The target is a bacterial HTH arsR-type domain-containing protein with the sequence: MSQTTVKLMQECAPVFNLLQDHRRLEILNILFDHPDLSVSELAASLELSRPAVSHHLKLMLDHQLVRVEQRGKERYYTVNLSPSLELLRRLVASLEKDIS

The starting binder is an antibody Fv, numbered sequentially along each chain: VH: QVQLVQSGAEVKKPGASVKVSCKASGYTFTDDGIEWVRQAPRQGLEWMGEIILYADLTRLNQKFKDRVTMTRDTSTSTVYMELSSLRSEDTAVYYCARQDGRIVGDYWGQGTLVTVSS VL: DIVMTQTPLSLSVTPGQPASISCRSSQSVEDSDGYTYLYWYLHKPGQPPQLLIYEASNRFSGVPDRFSGSGSGTDFTLKISRVEAEDVGVYYCMQALRIPFTFGGGTKVEIK

Structure prediction before any mutation:
Amino acid sequence: MSQTTVKLMQECAPVFNLLQDHRRLEILNILFDHPDLSVSELAASLELSRPAVSHHLKLMLDHQLVRVEQRGKERYYTVNLSPSLELLRRLVASLEKDIS
Amino acid sequence: QVQLVQSGAEVKKPGASVKVSCKASGYTFTDDGIEWVRQAPRQGLEWMGEIILYADLTRLNQKFKDRVTMTRDTSTSTVYMELSSLRSEDTAVYYCARQDGRIVGDYWGQGTLVTVSS
Amino acid sequence: DIVMTQTPLSLSVTPGQPASISCRSSQSVEDSDGYTYLYWYLHKPGQPPQLLIYEASNRFSGVPDRFSGSGSGTDFTLKISRVEAEDVGVYYCMQALRIPFTFGGGTKVEIK
């Protein structure tokens, strides 16, 4: 296995750890159906407390799975998977090269 | 200097309603919550529900769902908790508290004593 | 609803001595990734409650370091390393993982 593949695996690992959590998958599913939602709207949909939803959103924001925009006095979250998809594409390409 | 200022004490008869206000000042609101918590004499703390000032969302403790209404006035940064069909066991001090992200109760109102007596 | 059980119901402590308060939940207050939504409050007579500890072990801003929280899952502890006169009041744990938020029954701490 090349050092390029090892480095890409290390860069993808946080994304995999975040996405394996069923709460964060539920958040992504909701945001795919509703392009932008506040913490309170997500908490209502998940039957979860607002402190717990805020924690998940903070982790997802820090790893670029969502983005946030302030509109007036509220914050709205949207899906932001393009950075993670690009990392995954690069990992797949590097693995294919290593096994060829 | 964040402040939550509540309306004054009230005395009510059984079967009446009470509406307690909580005015927030000293910070810029986002989608922060206001939690309502009460304490009856010689009893513990009991969560009643939450309202978000700048969203049309409330979540209520099912115990009170039929008797509690929470409303807001965004122009005055004030939320209201109304408890109907009052009983003697509703005698309590009612508090509002801010929820800000992961922090629950960093600021509290001073409390509003509601006394229900015949 | 998640039931929170505190022990003991009261403590009478000599000033300068430690105190320890237990809180047990009827089900885990950890979310799917192990993050814990357990809070500790002090309620002094004539004042509103004040936050001491959030997320089981994080001291809130301005809270003296003689207060510490620990635990995970369903079992949590608040410790006061050296009880002072100003620490008198009723201590409550609370879970905020799920609504309704639920409090323990309280532990009264007083000086003997």

The site is largely helical. The heavy chain meets target Ser40, Arg50, Pro51, Lys73 and Glu74, while the light chain covers Ser49, Pro51, Ala52, His55, His56 and a charged patch of Asp21, Arg23 and Arg24. All structures and binding effects described here are computational predictions, not measurements. Each variant is compared with its parent, the best design up to that point.

## Variant 1

Heavy-chain p.Ile52Leu alters a residue resting against target Ser40 and Arg50, and light-chain p.Asp31Phe replaces one that salt-bridges target Arg23 and hydrogen-bonds to His56. In the prediction, the pair renders the binder far less sticky toward the target. No reliable pose emerges. Losing the aspartate's polar contacts is a plausible cause, but the two effects cannot be separated.

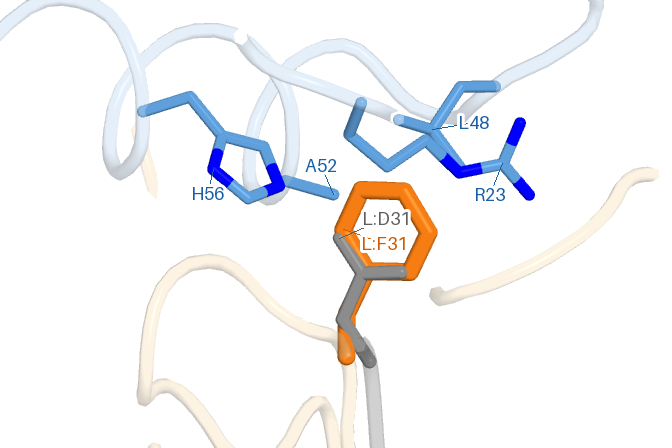
Light-chain p.Asp31Phe is laid onto the parent's pose, with the old side chain gray, the new one orange and target Arg23, Leu48, Ala52 and His56 blue. In every panel, a dashed line is a polar contact in that particular model; only those that persist from model to model count as bonds in the text.

## Variant 2

Light-chain p.Phe101Asn removes a CDR-L3 ring that lies against target Ser49 and Pro51. By the model's reckoning, this variant is a weaker binder than the parent. Its placement is uncertain, but a small polar amide probably cannot replace the ring's packing.

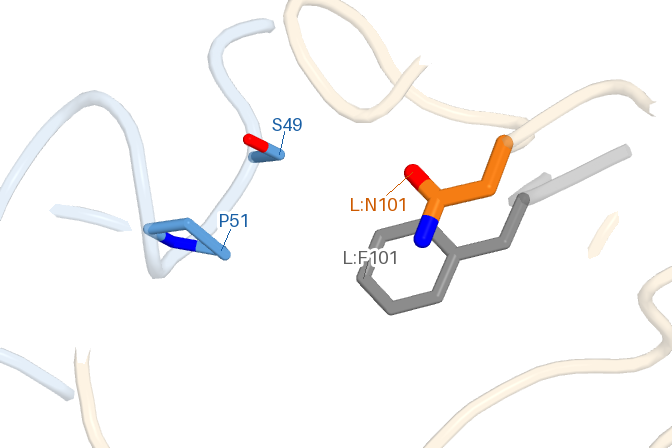
Light-chain p.Phe101Asn is shown with target Ser49 and Pro51.

## Variant 3

Heavy-chain p.Ala55Lys lengthens a CDR-H2 residue whose backbone hydrogen-bonds to target Glu74. The change seems to do almost nothing for predicted binding and is not kept. The lysine forms salt bridges with target Glu41 and Glu74, whose benefit may be offset by the cost of desolvating and ordering a flexible side chain.

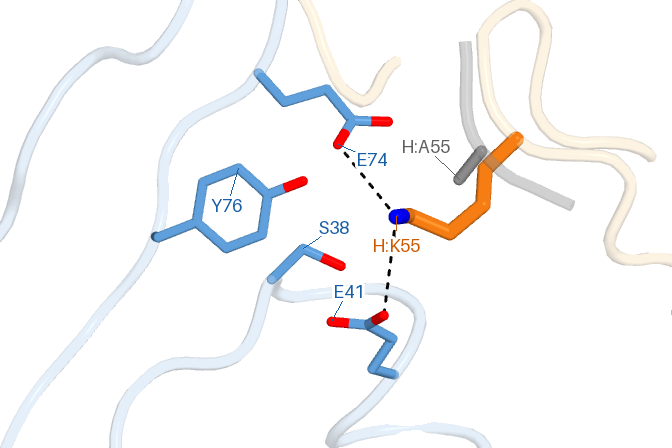
Heavy-chain p.Ala55Lys is shown with target Ser38, Glu41, Glu74 and Tyr76.

## Variant 4

Heavy-chain p.Arg59Phe replaces a hydrogen-bond donor to the backbone of target Leu48. Light-chain p.Asp33Lys reverses a charge that pairs with target Arg24 and hydrogen-bonds to His55. When it comes to this pair, predicted binding gets far worse. The model finds no dependable pose, though a lost backbone bond and repulsion from target Arg24 could both contribute.

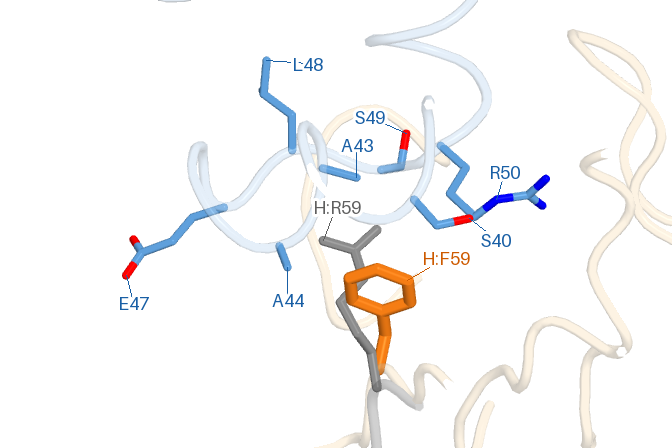
Heavy-chain p.Arg59Phe appears among target residues including Ala43, Ala44 and Leu48.

## Variant 5

Heavy-chain p.Gly101Glu adds a side chain where CDR-H3 only grazes target Arg50, Pro51 and Ser54. The substitution is predicted to render the binder far stickier, and this variant becomes the parent.

The glutamate lies against target Val39 and forms salt bridges with Arg50 and Arg75, so it likely helps by filling a gap with complementary charge. Elsewhere, heavy-chain Gln99 loses its packing against target Arg50 and Pro51. Light-chain Asp33 trades its bridge to target Arg24 for contact with His55 and His56, and light-chain Tyr37 gains a hydrogen bond to target His55.

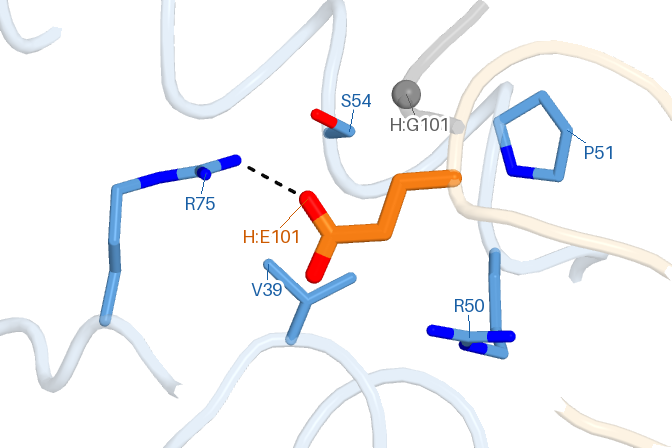
Heavy-chain p.Gly101Glu is shown with target Val39, Arg50, Pro51, Ser54 and Arg75.

## Variant 6

Heavy-chain p.Asp32Tyr changes a CDR-H1 residue in marginal contact with target Arg50. The model rates this variant a far weaker binder than the parent. With no trustworthy pose, contacts do not explain the loss. The aspartate may support the loop's shape or attract the arginine from a distance.

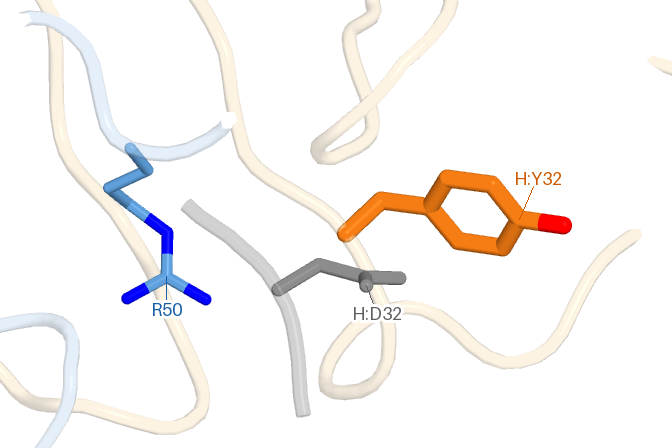
Heavy-chain p.Asp32Tyr is shown with target Arg50.

## Variant 7

Heavy-chain p.Ala55Asn alters a residue that now only brushes target Ser40 and Glu74, and light-chain p.Asp33Asn neutralizes one lying against target His55 and His56. The changes seem to help predicted binding, and both are carried into the new parent.

Heavy-chain Asn55 hydrogen-bonds to target Ser40. Light-chain Asn33 keeps the histidine contacts and adds a hydrogen bond to the backbone of target Ala52, plausibly because an amide can donate where a carboxylate cannot. Either substitution, or both, may account for the gain.

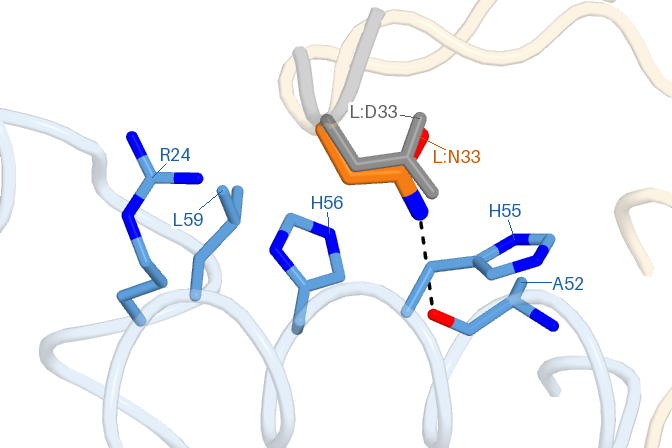
Light-chain p.Asp33Asn is shown with target Arg24, Ala52, His55, His56 and Leu59.

## Variant 8

Heavy-chain p.Asp32Tyr, at the fringe of target Arg50, is combined with light-chain p.Tyr35Asn, which removes a ring resting on target His55. With this combination, computed binding gets worse.

Both new residues keep those contacts, and light-chain Ser32 gains a hydrogen bond to target Arg24. However, heavy-chain Asp31 loses a salt bridge to target Arg50, and light-chain Asp31 loses its bond to target His56. These indirect losses may explain the decline.

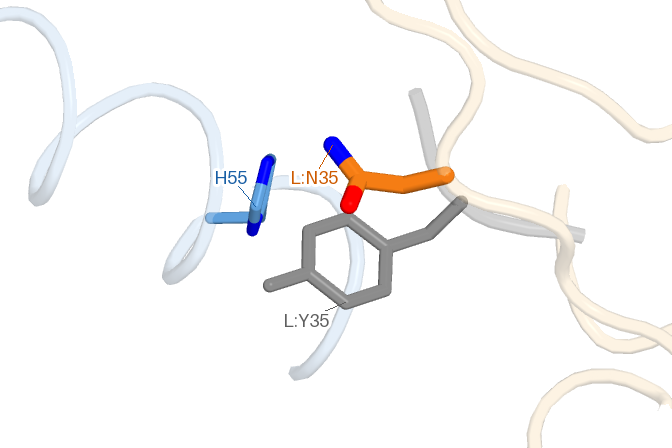
Light-chain p.Tyr35Asn is shown with target His55.

## Variant 9

Heavy-chain p.Tyr54His shrinks a ring lying against target Lys73 and Glu74. Heavy-chain p.Arg59Phe replaces a residue that covers target Ala43 and Ala44 and hydrogen-bonds to the backbones of Ala43 and Leu48. As modelled, the pair renders the binder less sticky.

The histidine retains only the Glu74 contact, and the phenylalanine covers the alanines without either hydrogen bond. Both losses are plausible causes, although neighboring contacts also rearrange.

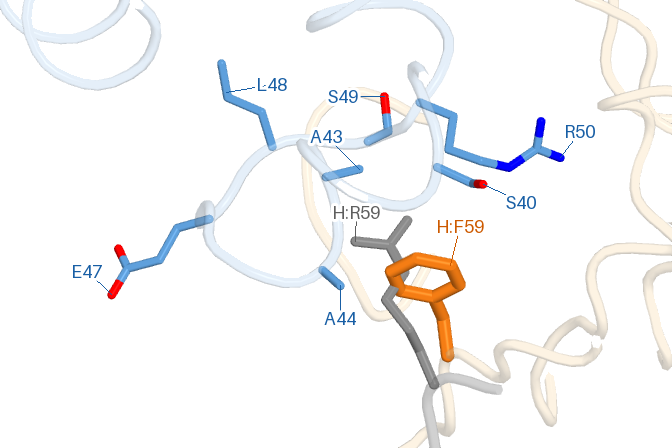
Heavy-chain p.Arg59Phe appears with target residues including Ala43, Ala44, Glu47 and Leu48.

## Variant 10

Heavy-chain p.Gln99Gly removes a CDR-H3 side chain that hydrogen-bonds to target Arg50. By the model's estimate, the variant is about as good a binder as the parent, which stays in place. The glycine bonds to the same arginine through its backbone, which may make the side chain dispensable.

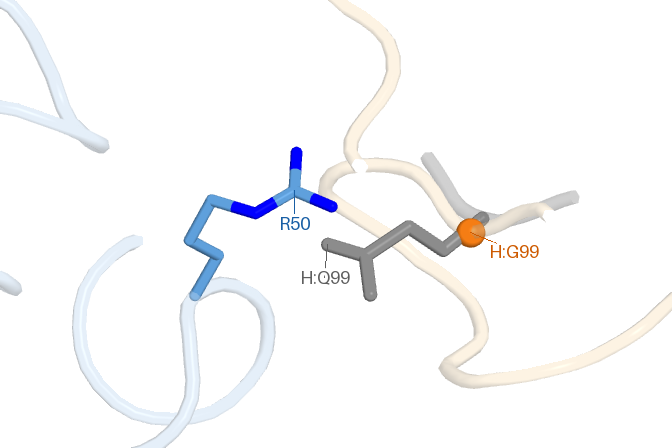
Heavy-chain p.Gln99Gly is shown with target Arg50.

## Variant 11

Light-chain p.Ala96Leu enlarges a residue whose backbone hydrogen-bonds to target Ser49, and light-chain p.Arg98His replaces a positive charge near target Arg23. The changes seem to hurt predicted binding badly, and no pose is well supported. Relieving charge repulsion should be favorable, so the leucine may distort CDR-L3, but neither substitution is tested alone.

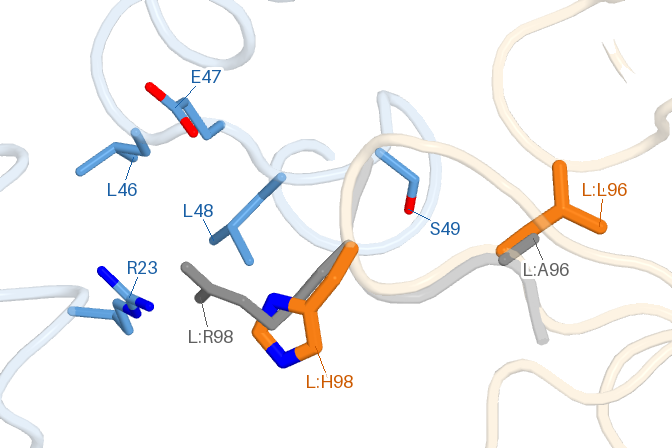
Light-chain p.Arg98His and p.Ala96Leu are shown with target Arg23 and Leu46 through Ser49.

## Variant 12

Light-chain p.Asn33Leu replaces the amide that bonds to the backbone of target Ala52 and touches His55 and His56. Light-chain p.Tyr35Phe removes the hydroxyl from a ring against target His55. For this pair, modelled binding gets worse.

The histidine packing survives, but the Ala52 bond disappears, as do the links from heavy-chain Asp31 to target Arg50 and light-chain Asp31 to target His56. Nonpolar contact alone appears to serve this patch less well.

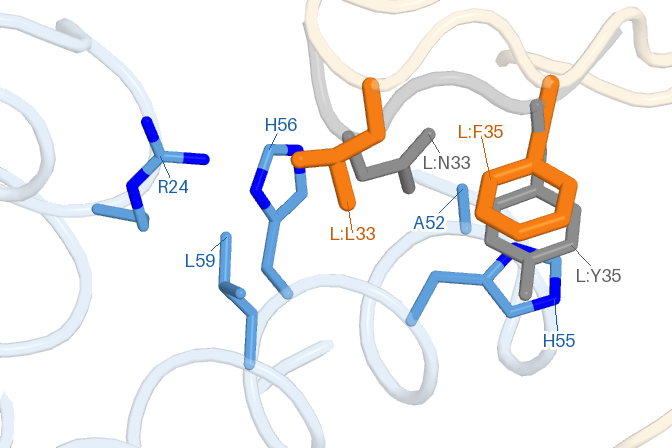
Light-chain p.Asn33Leu and p.Tyr35Phe are shown with target Arg24, Ala52, His55, His56 and Leu59.

## Variant 13

Light-chain p.Phe101Tyr adds a hydroxyl to the ring beside target Ser49. In the prediction, it leaves the binder about as sticky as before, and it is not kept. The tyrosine preserves the Ser49 contact. Set beside the asparagine result, this suggests that the ring is what matters here.

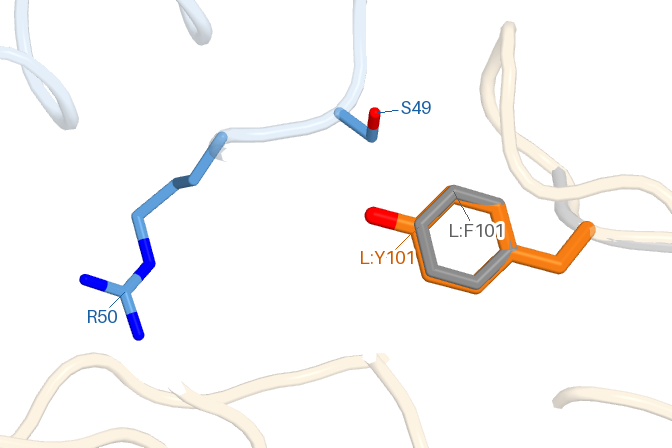
Light-chain p.Phe101Tyr is shown with target Ser49 and Arg50.

## Variant 14

Heavy-chain p.Asp100Ile changes a residue that scarcely reaches target Arg50 and Pro51, and light-chain p.Ser32Asp replaces a hydrogen-bond partner of target Asp21. The model reckons this variant a far weaker binder than the parent.

The isoleucine makes no lasting target contact. The new aspartate salt-bridges target Arg23 but sits against the like-charged Asp21. That repulsion, the loss of an acidic CDR-H3 residue, or both may be responsible.

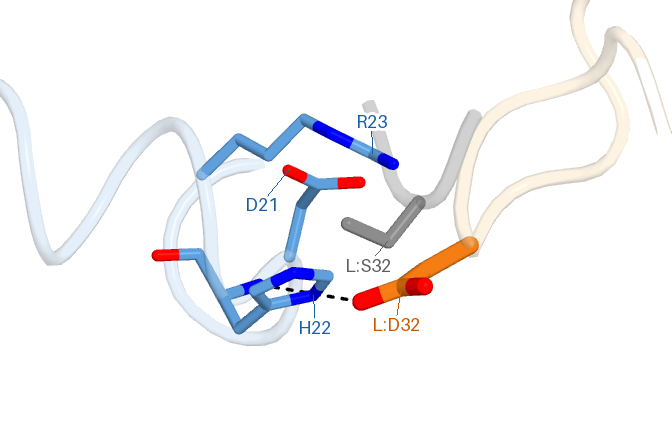
Light-chain p.Ser32Asp is shown with target Asp21, His22 and Arg23, with the parent laid onto the variant's pose.

## Variant 15

Heavy-chain p.Gln99Tyr puts a ring in place of the amide that hydrogen-bonds to target Arg50. The change seems to hurt predicted binding. The tyrosine leans on the arginine without that bond, and new links from heavy-chain Glu101 to target Arg50 and Ser54 apparently do not compensate. Since glycine is tolerated, the likely problem is added bulk or the missing hydrogen bond.

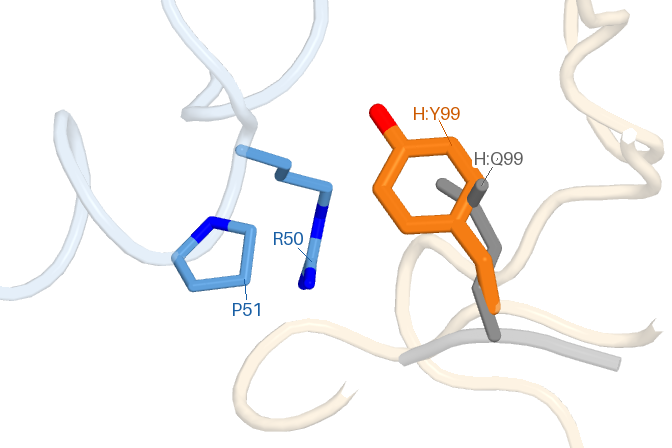
Heavy-chain p.Gln99Tyr is shown with target Arg50 and Pro51.

## Variant 16

Light-chain p.Ile99Gly trims a residue that rests on target Glu47 and shares a backbone-to-backbone hydrogen bond with it. Here, predicted binding stays about where it was, and the parent is retained. The glycine has no persistent target contact, but light-chain Leu97 gains a backbone hydrogen bond to target Ser49, which may offset the loss.

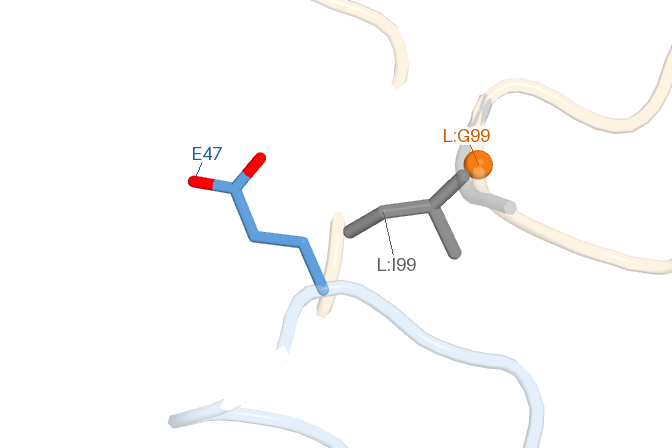
Light-chain p.Ile99Gly is shown with target Glu47.

## Final design

Variant 7 is the best overall, carrying heavy-chain p.Gly101Glu and p.Ala55Asn and light-chain p.Asp33Asn. It is predicted to bind far better than the starting design, with moderate confidence in the modelled interface.

Its sequence is: VH: QVQLVQSGAEVKKPGASVKVSCKASGYTFTDDGIEWVRQAPRQGLEWMGEIILYNDLTRLNQKFKDRVTMTRDTSTSTVYMELSSLRSEDTAVYYCARQDERIVGDYWGQGTLVTVSS VL: DIVMTQTPLSLSVTPGQPASISCRSSQSVEDSNGYTYLYWYLHKPGQPPQLLIYEASNRFSGVPDRFSGSGSGTDFTLKISRVEAEDVGVYYCMQALRIPFTFGGGTKVEIK

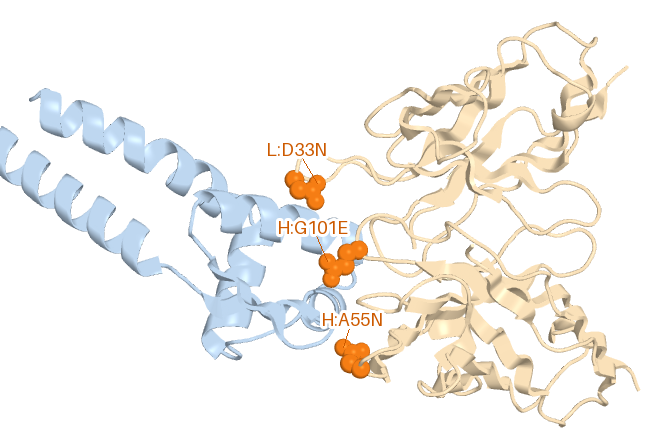
The final complex is shown with the target pale blue, the binder pale orange and the side chains that differ from the start as orange spheres.

## What the target favors

The predictions most clearly favor an acidic side chain at heavy-chain position 101, within reach of target Arg75 and Arg50. They also favor neutral amides at heavy-chain 55 and light-chain 33, facing target Ser40 and Ala52 respectively, although these are supported only as a pair. Light-chain 101 suits an aromatic ring against target Ser49, and heavy-chain 99 suits glutamine or glycine, each able to hydrogen-bond to target Arg50.

Evidence from paired substitutions more tentatively favors keeping heavy-chain Tyr54 and Arg59, along with light-chain Asp31, Ser32, Tyr35 and the small Ala96. The predictions disfavor tyrosine at heavy-chain 32 or 99 and, less certainly, nonpolar replacements for hydrogen-bonding residues or new like charges beside target Asp21 and Arg24. Added salt bridges do not by themselves ensure a predicted gain, as lysine at heavy-chain 55 shows.